# Fitting a minibinder to a CopG family ribbon-helix-helix protein

How can a small protein cover a greasy surface while living with the charges around it? The site on this target, a ribbon-helix-helix protein of the CopG family, mixes aromatic and aliphatic side chains with polar, acidic and basic ones, mostly on helices. The binder has 92 residues.

Target sequence: MKSVTLNLRISQKLRDRLIDDSHEKGITLSDNSREILTAYCKAKNSDEIDNQTLYDIRFYNSSEFIYLIFWMFEKIRSPKHFGPKTELEDLKKIVLQVVTNKFFPPDLKQEFEKVLIDIQRVTNEFDSENNQFKFSQLCTEEVFDYSILTDFIRNKAFENRIYL

Starting design: SSEEEKRELIKLIKALRPRLRKIIKEPNYEEMKEVMLNMLKGGIFEEEDIDAVMRFIRAVEKADPEEAKEEMRAMARYLLRVLDRKERELNS

Predicted starting complex, target first:
Amino acid sequence: MKSVTLNLRISQKLRDRLIDDSHEKGITLSDNSREILTAYCKAKNSDEIDNQTLYDIRFYNSSEFIYLIFWMFEKIRSPKHFGPKTELEDLKKIVLQVVTNKFFPPDLKQEFEKVLIDIQRVTNEFDSENNQFKFSQLCTEEVFDYSILTDFIRNKAFENRIYL
Amino acid sequence: SSEEEKRELIKLIKALRPRLRKIIKEPNYEEMKEVMLNMLKGGIFEEEDIDAVMRFIRAVEKADPEEAKEEMRAMARYLLRVLDRKERELNS
Repeated sequence: MKSVTLNLRISQKLRDRLIDDSHEKGITLSDNSREILTAYCKAKNSDEIDNQTLYDIRFYNSSEFIYLIFWMFEKIRSPKHFGPKTELEDLKKIVLQVVTNKFFPPDLKQEFEKVLIDIQRVTNEFDSENNQFKFSQLCTEEVFDYSILTDFIRNKAFENRIYL
Repeated sequence: SSEEEKRELIKLIKALRPRLRKIIKEPNYEEMKEVMLNMLKGGIFEEEDIDAVMRFIRAVEKADPEEAKEEMRAMARYLLRVLDRKERELNS
């Protein structure tokens, strides 16, 4: 059983709320703070799947998703610009994170499956003449419905995804 | 309604300007991503702006910390011009 000291700088507003809460509970500020931190750590440890869930919920704001979105818009004008195969593999992994994420709308995930398939096809046919991305081109059967993506990005329905 | 969307977009533009000015003074990539995402969801970007954003993202990924700060300052100045252009279009 080891005990260590933790020193934190906190706002006066937070300190005052903790003091008030401690008084309501009939315990010291120190005891209350320890209880709150302990409960948080217990909840976090017992909800390790919930930490992955929290990551999945926040994937919308990840660097990876933002890169993917801008890349997809870039391919509208540059469907023959593939970049290196290693970057295509990274993009494929990012698309897979969207497709397997239960907090993304099913219709959007269906559209992203088109992107996944198209990256795989472009990679497999990398050196073929006339190879290009199809998901970004209006006149193809494989076209991604950008309106669904734009609505998702802009849409009030996902404004409530702010978690706690 | 189209008119309500225009008013909301002008409000967004006005909210984003001080954030971009702050990035110029104190470069912060997380804040830059937030601003770029908000501009994208607002329909503010033209096609050529998307190309500029992608060049910026790739440049920052390869840059050392000081180069990344300069790239962010330059992009923030560019994005301020994009906001100015869009607001002018909305008010004409």

Every structure here is a computed model, and every verdict on binding is a prediction drawn from such models, with nothing measured. Each variant is made from the best design so far, the incumbent, and compared with it.

1. Q: What does M54→F, in the binder's third helix, do? A: Predicted binding is reduced. M54 lies against the target's Y67, F70, W71 and E74, whereas the variant cannot be placed reliably. A flexible methionine may fit among these rings better than a rigid phenylalanine.

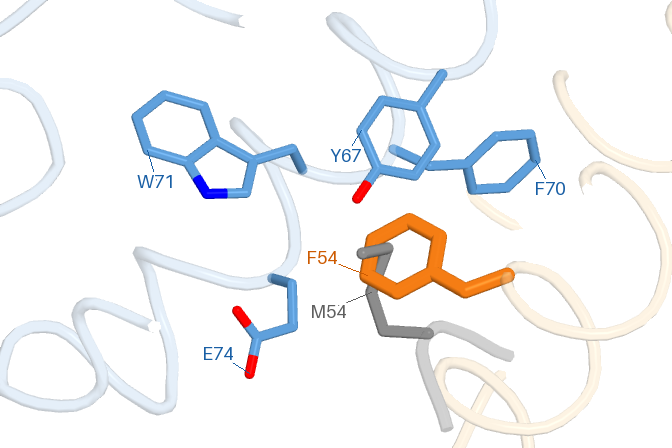
M54→F, with the old side chain gray, the new one orange, and target residues Y67, F70, W71 and E74 blue. These views use one predicted model apiece and draw its polar contacts as dashes; some don't hold up in repeat predictions, and the text doesn't count them.

2. Q: How do K33→G and E34→Q fare together in the second helix? A: They reduce predicted binding. K33 hydrogen-bonds to target S63 and touches I66, while E34 has no steady partner. The variant's position is uncertain. Glycine removes a side chain and can loosen a helix, but the two changes cannot be judged separately.

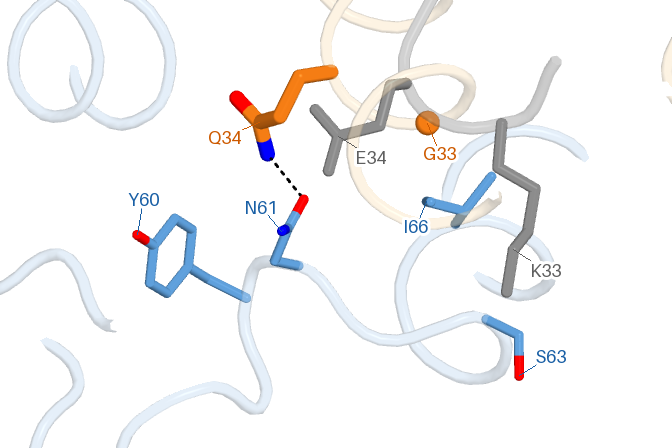
K33→G and E34→Q with target residues Y60, N61, S63 and I66.

3. Q: What follows from D51→N in the third helix? A: Predicted binding is greatly improved, and this variant becomes the incumbent. D51 forms a salt bridge with target R77 but sits close to the negative E74. Neutral N51 only grazes E74, so relief from repulsion probably outweighs the lost bridge. Binder Y29 and E47 also gain hydrogen bonds to target S63 and S78 respectively, although E47 now lies near E74.

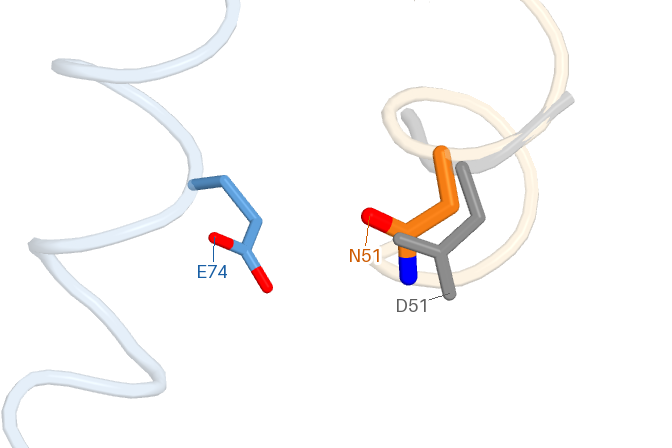
D51→N beside target E74, with the old binder laid onto the new pose.

4. Q: What about L37→F in the second helix? A: Predicted binding is sharply reduced. L37 rests on the target's I66, I69 and I153, and phenylalanine keeps these neighbors while adding F70. The contacts do not explain the loss, though the ring may be too bulky.

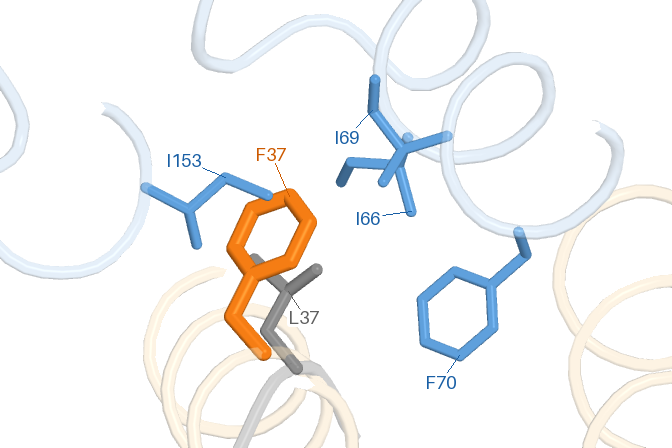
L37→F with target residues I66, I69, F70 and I153.

5. Q: What happens when E61→K reverses a charge in the third helix? A: It reduces predicted binding. Binder E61 leans on target S63, while lysine merely brushes Y67 and D90. Binder R58 gains salt bridges to target E74 and E87, but the hydrogen bonds from binder Y29 and E47 disappear, which may matter more.

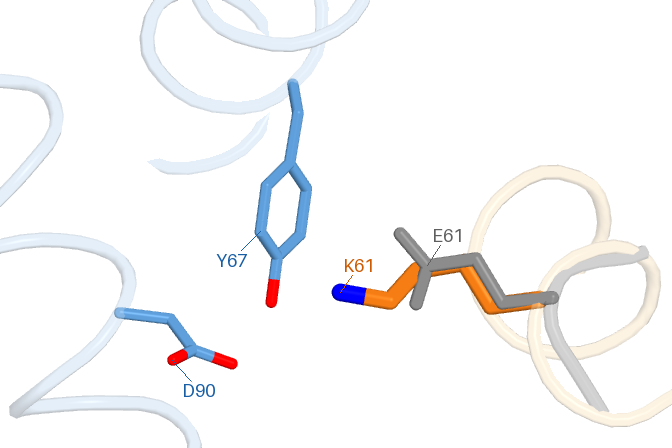
E61→K with target Y67 and D90, the old binder superimposed on the new pose.

6. Q: And if E61→K comes with K33→F in the second helix? A: Predicted binding is greatly reduced. F33 retains contact with target I66 and adds S63, but loses lysine's hydrogen bond to the backbone of target N61. The binder shifts, and Y29 and E47 again lose their hydrogen bonds. Since E61→K alone costs less, K33→F appears to add harm.

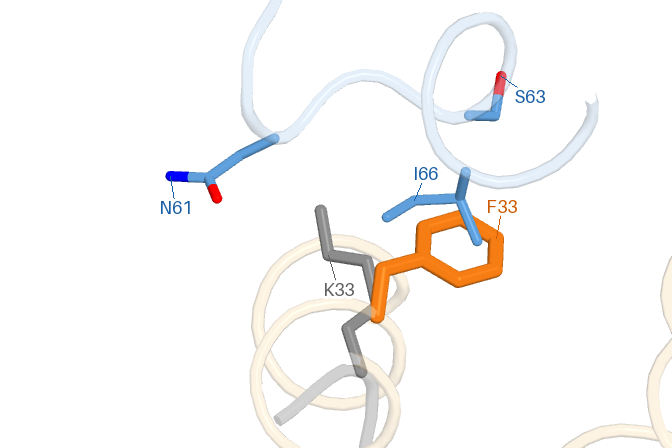
K33→F with target residues N61, S63 and I66.

7. Q: How does the design respond to L40→R in the second helix? A: Its predicted binding is much reduced. L40 covers the target's F70 and F73, and with arginine no dependable arrangement emerges. Burying a charge against these nonpolar rings is probably costly.

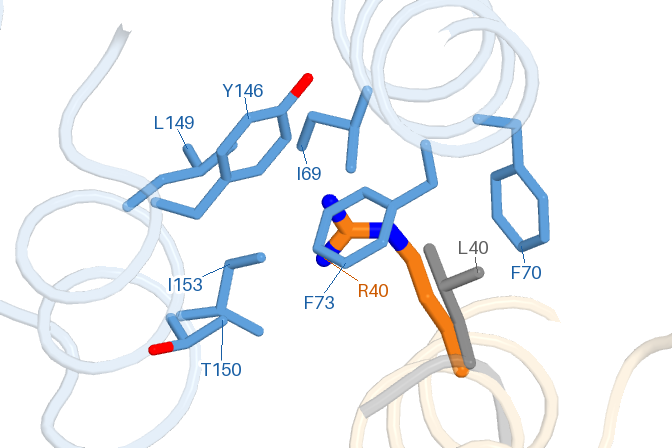
L40→R laid onto the earlier design's pose, with target residues including I69, F70, F73 and I153.

8. Q: What does E30→N do in the second helix? A: It improves predicted binding and joins D51→N in the incumbent. E30 hardly reaches target N61, whereas N30 hydrogen-bonds to it. An amide can both donate and accept hydrogen bonds, which plausibly suits a partner asparagine.

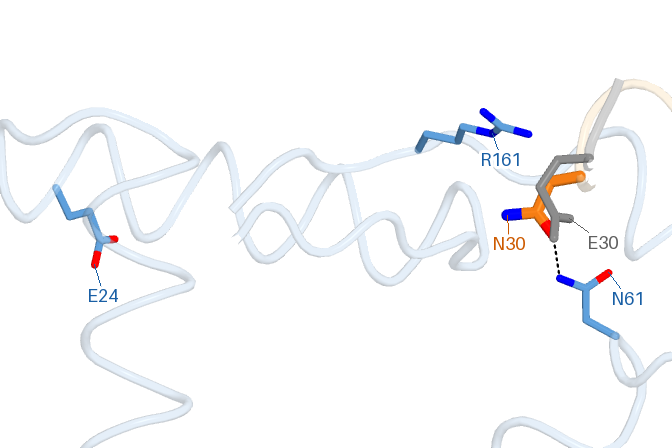
E30→N with target residues E24, N61 and R161.

9. Q: What comes of L40→A? A: Predicted binding is reduced. The binder adopts a different pose, in which A40 meets target S63 in place of F70 and F73. Taken with the arginine variant, this suggests that the position needs both nonpolar character and enough reach.

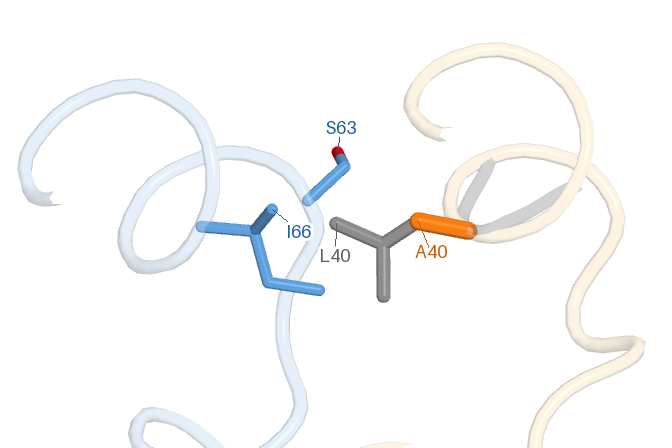
L40→A with target S63 and I66, the old binder overlaid on the new pose.

10. Q: How does R58→G fare in the third helix? A: Predicted binding is strongly reduced. R58 lies along target Y67; glycine holds no lasting contact, and the binder shifts. Both the lost packing and a more flexible helix could contribute.

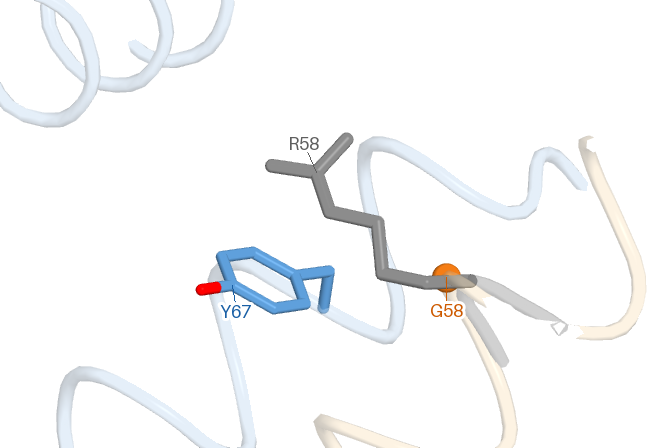
R58→G beside target Y67.

11. Q: What about I57→L, an exchange of isomers in the same helix? A: It greatly reduces predicted binding. I57 touches target S63, I66 and Y67, but leucine keeps only the latter two. Binder E61 also leaves S63, while R58 gains polar links to target Y67 and E87. Isoleucine's branch near the backbone may be what fits beside S63.

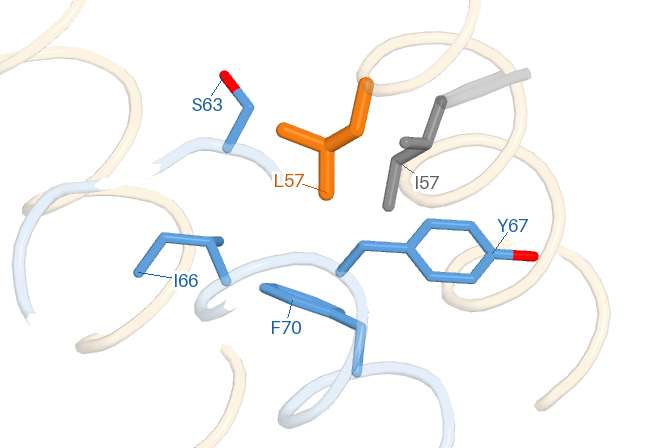
I57→L with target residues S63, I66, Y67 and F70.

12. Q: What is the effect of R58→F? A: Predicted binding is sharply reduced. Phenylalanine might in principle replace arginine against target Y67, yet the model finds no trustworthy placement. Alongside the glycine result, this suggests that arginine's length, flexibility or charge matters beyond simple bulk.

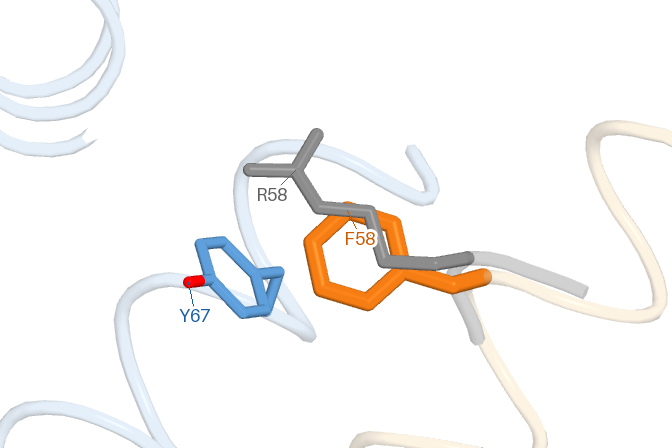
R58→F beside target Y67.

13. Q: How does M54→L compare with the incumbent? A: Predicted binding is reduced. Leucine keeps methionine's contacts with target Y67, F70 and W71 and adds E74, so the contacts offer no clear explanation. Its branched shape may settle less comfortably among the rings.

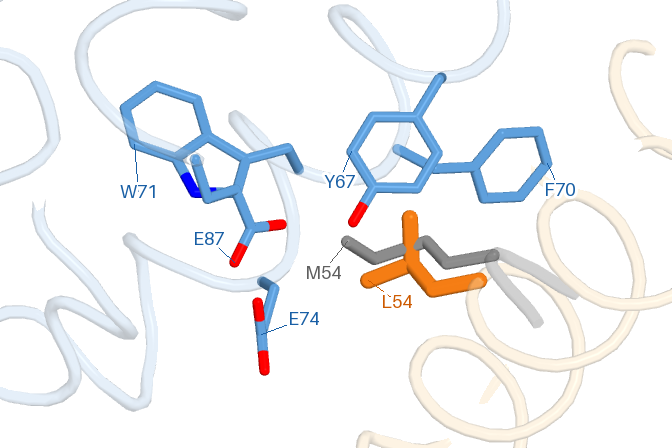
M54→L with target residues Y67, F70, W71, E74 and E87.

14. Q: What does N51→T bring to the third helix? A: It reduces predicted binding. Threonine hydrogen-bonds to target E74, which asparagine only skims, so the loss is not evident from the contacts. One possibility is that threonine's branching fits this helical position poorly.

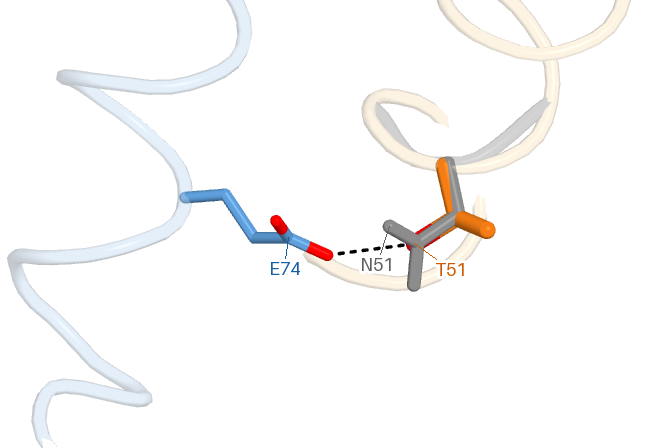
N51→T beside target E74.

15. Q: What happens with M54→W? A: Predicted binding is heavily reduced. Methionine nestles against target Y67, F70 and W71, while the tryptophan variant has no reliable pose. Phenylalanine, leucine and tryptophan all fall short, consistent with a space suited to a slender, unbranched chain.

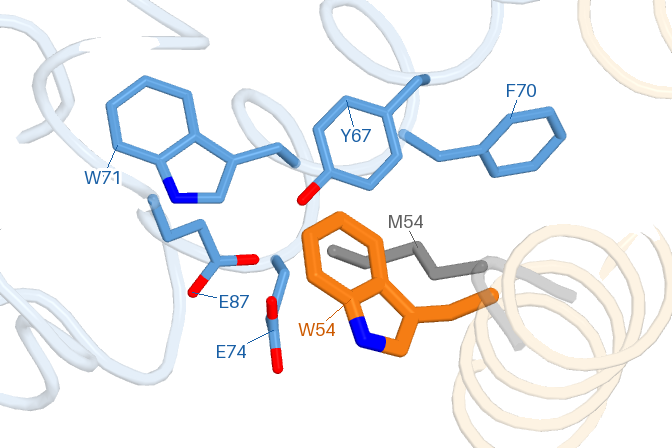
M54→W with target residues Y67, F70, W71, E74 and E87.

16. Q: How do E47→L and N51→R fare together in the third helix? A: Predicted binding is improved, and both changes are kept. E47 hydrogen-bonds to target S78 but sits near the like-charged E74; L47 instead rests against E74 and R77. Where N51 scarcely meets E74, R51 forms a salt bridge with it and takes over the bond to S78. Binder M54 also gains contact with E74. Better charge matching is a likely reason, though neither change is tested alone.

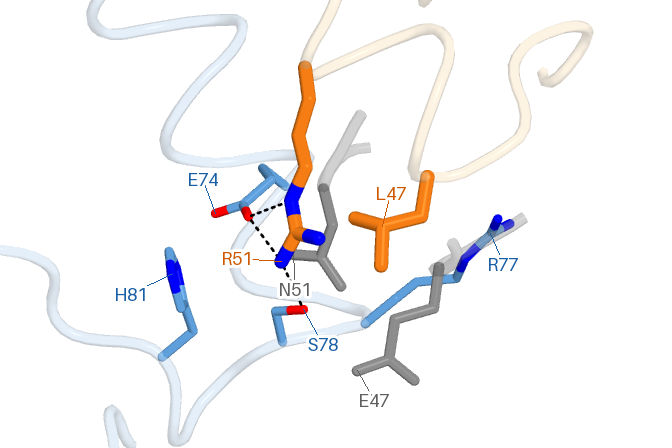
E47→L and N51→R with target residues E74, R77, S78 and H81.

This last variant is the best overall. It carries E30→N, E47→L and D51→R relative to the start, and its predicted binding is greatly improved, with a confidently modelled interface.

Final design: SSEEEKRELIKLIKALRPRLRKIIKEPNYNEMKEVMLNMLKGGIFELEDIRAVMRFIRAVEKADPEEAKEEMRAMARYLLRVLDRKERELNS

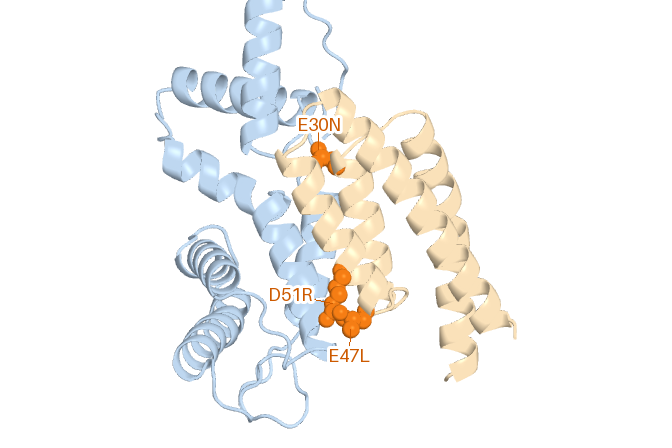
The final complex, with the target pale blue, the binder pale orange, and side chains that differ from the start as orange spheres.

The predictions favor a closely fitted nonpolar core. Binder M36, L40, F45, I50, V53 and M54 gather around target F70, while L37 and I57 cover the neighboring surface around target I66. Among the side chains tried, the preferred ones are leucine at 37 and 40, methionine at 54 and isoleucine at 57, with arginine at 58 lying against target Y67.

Around that core, they favor matched polar partners: binder N30 and K33 bonding to target N61, and binder Y29 and E61 meeting target S63. Near target E74, the favored pairing is a nonpolar residue at binder position 47 with a long, positive one at 51.

They argue against an acid at binder position 51, aromatic replacements at 37, 54 or 58, arginine or alanine at 40, glycine at 58 and lysine at 61. An added contact or hydrogen bond does not by itself improve predicted binding, so judge each one together with the fit around it.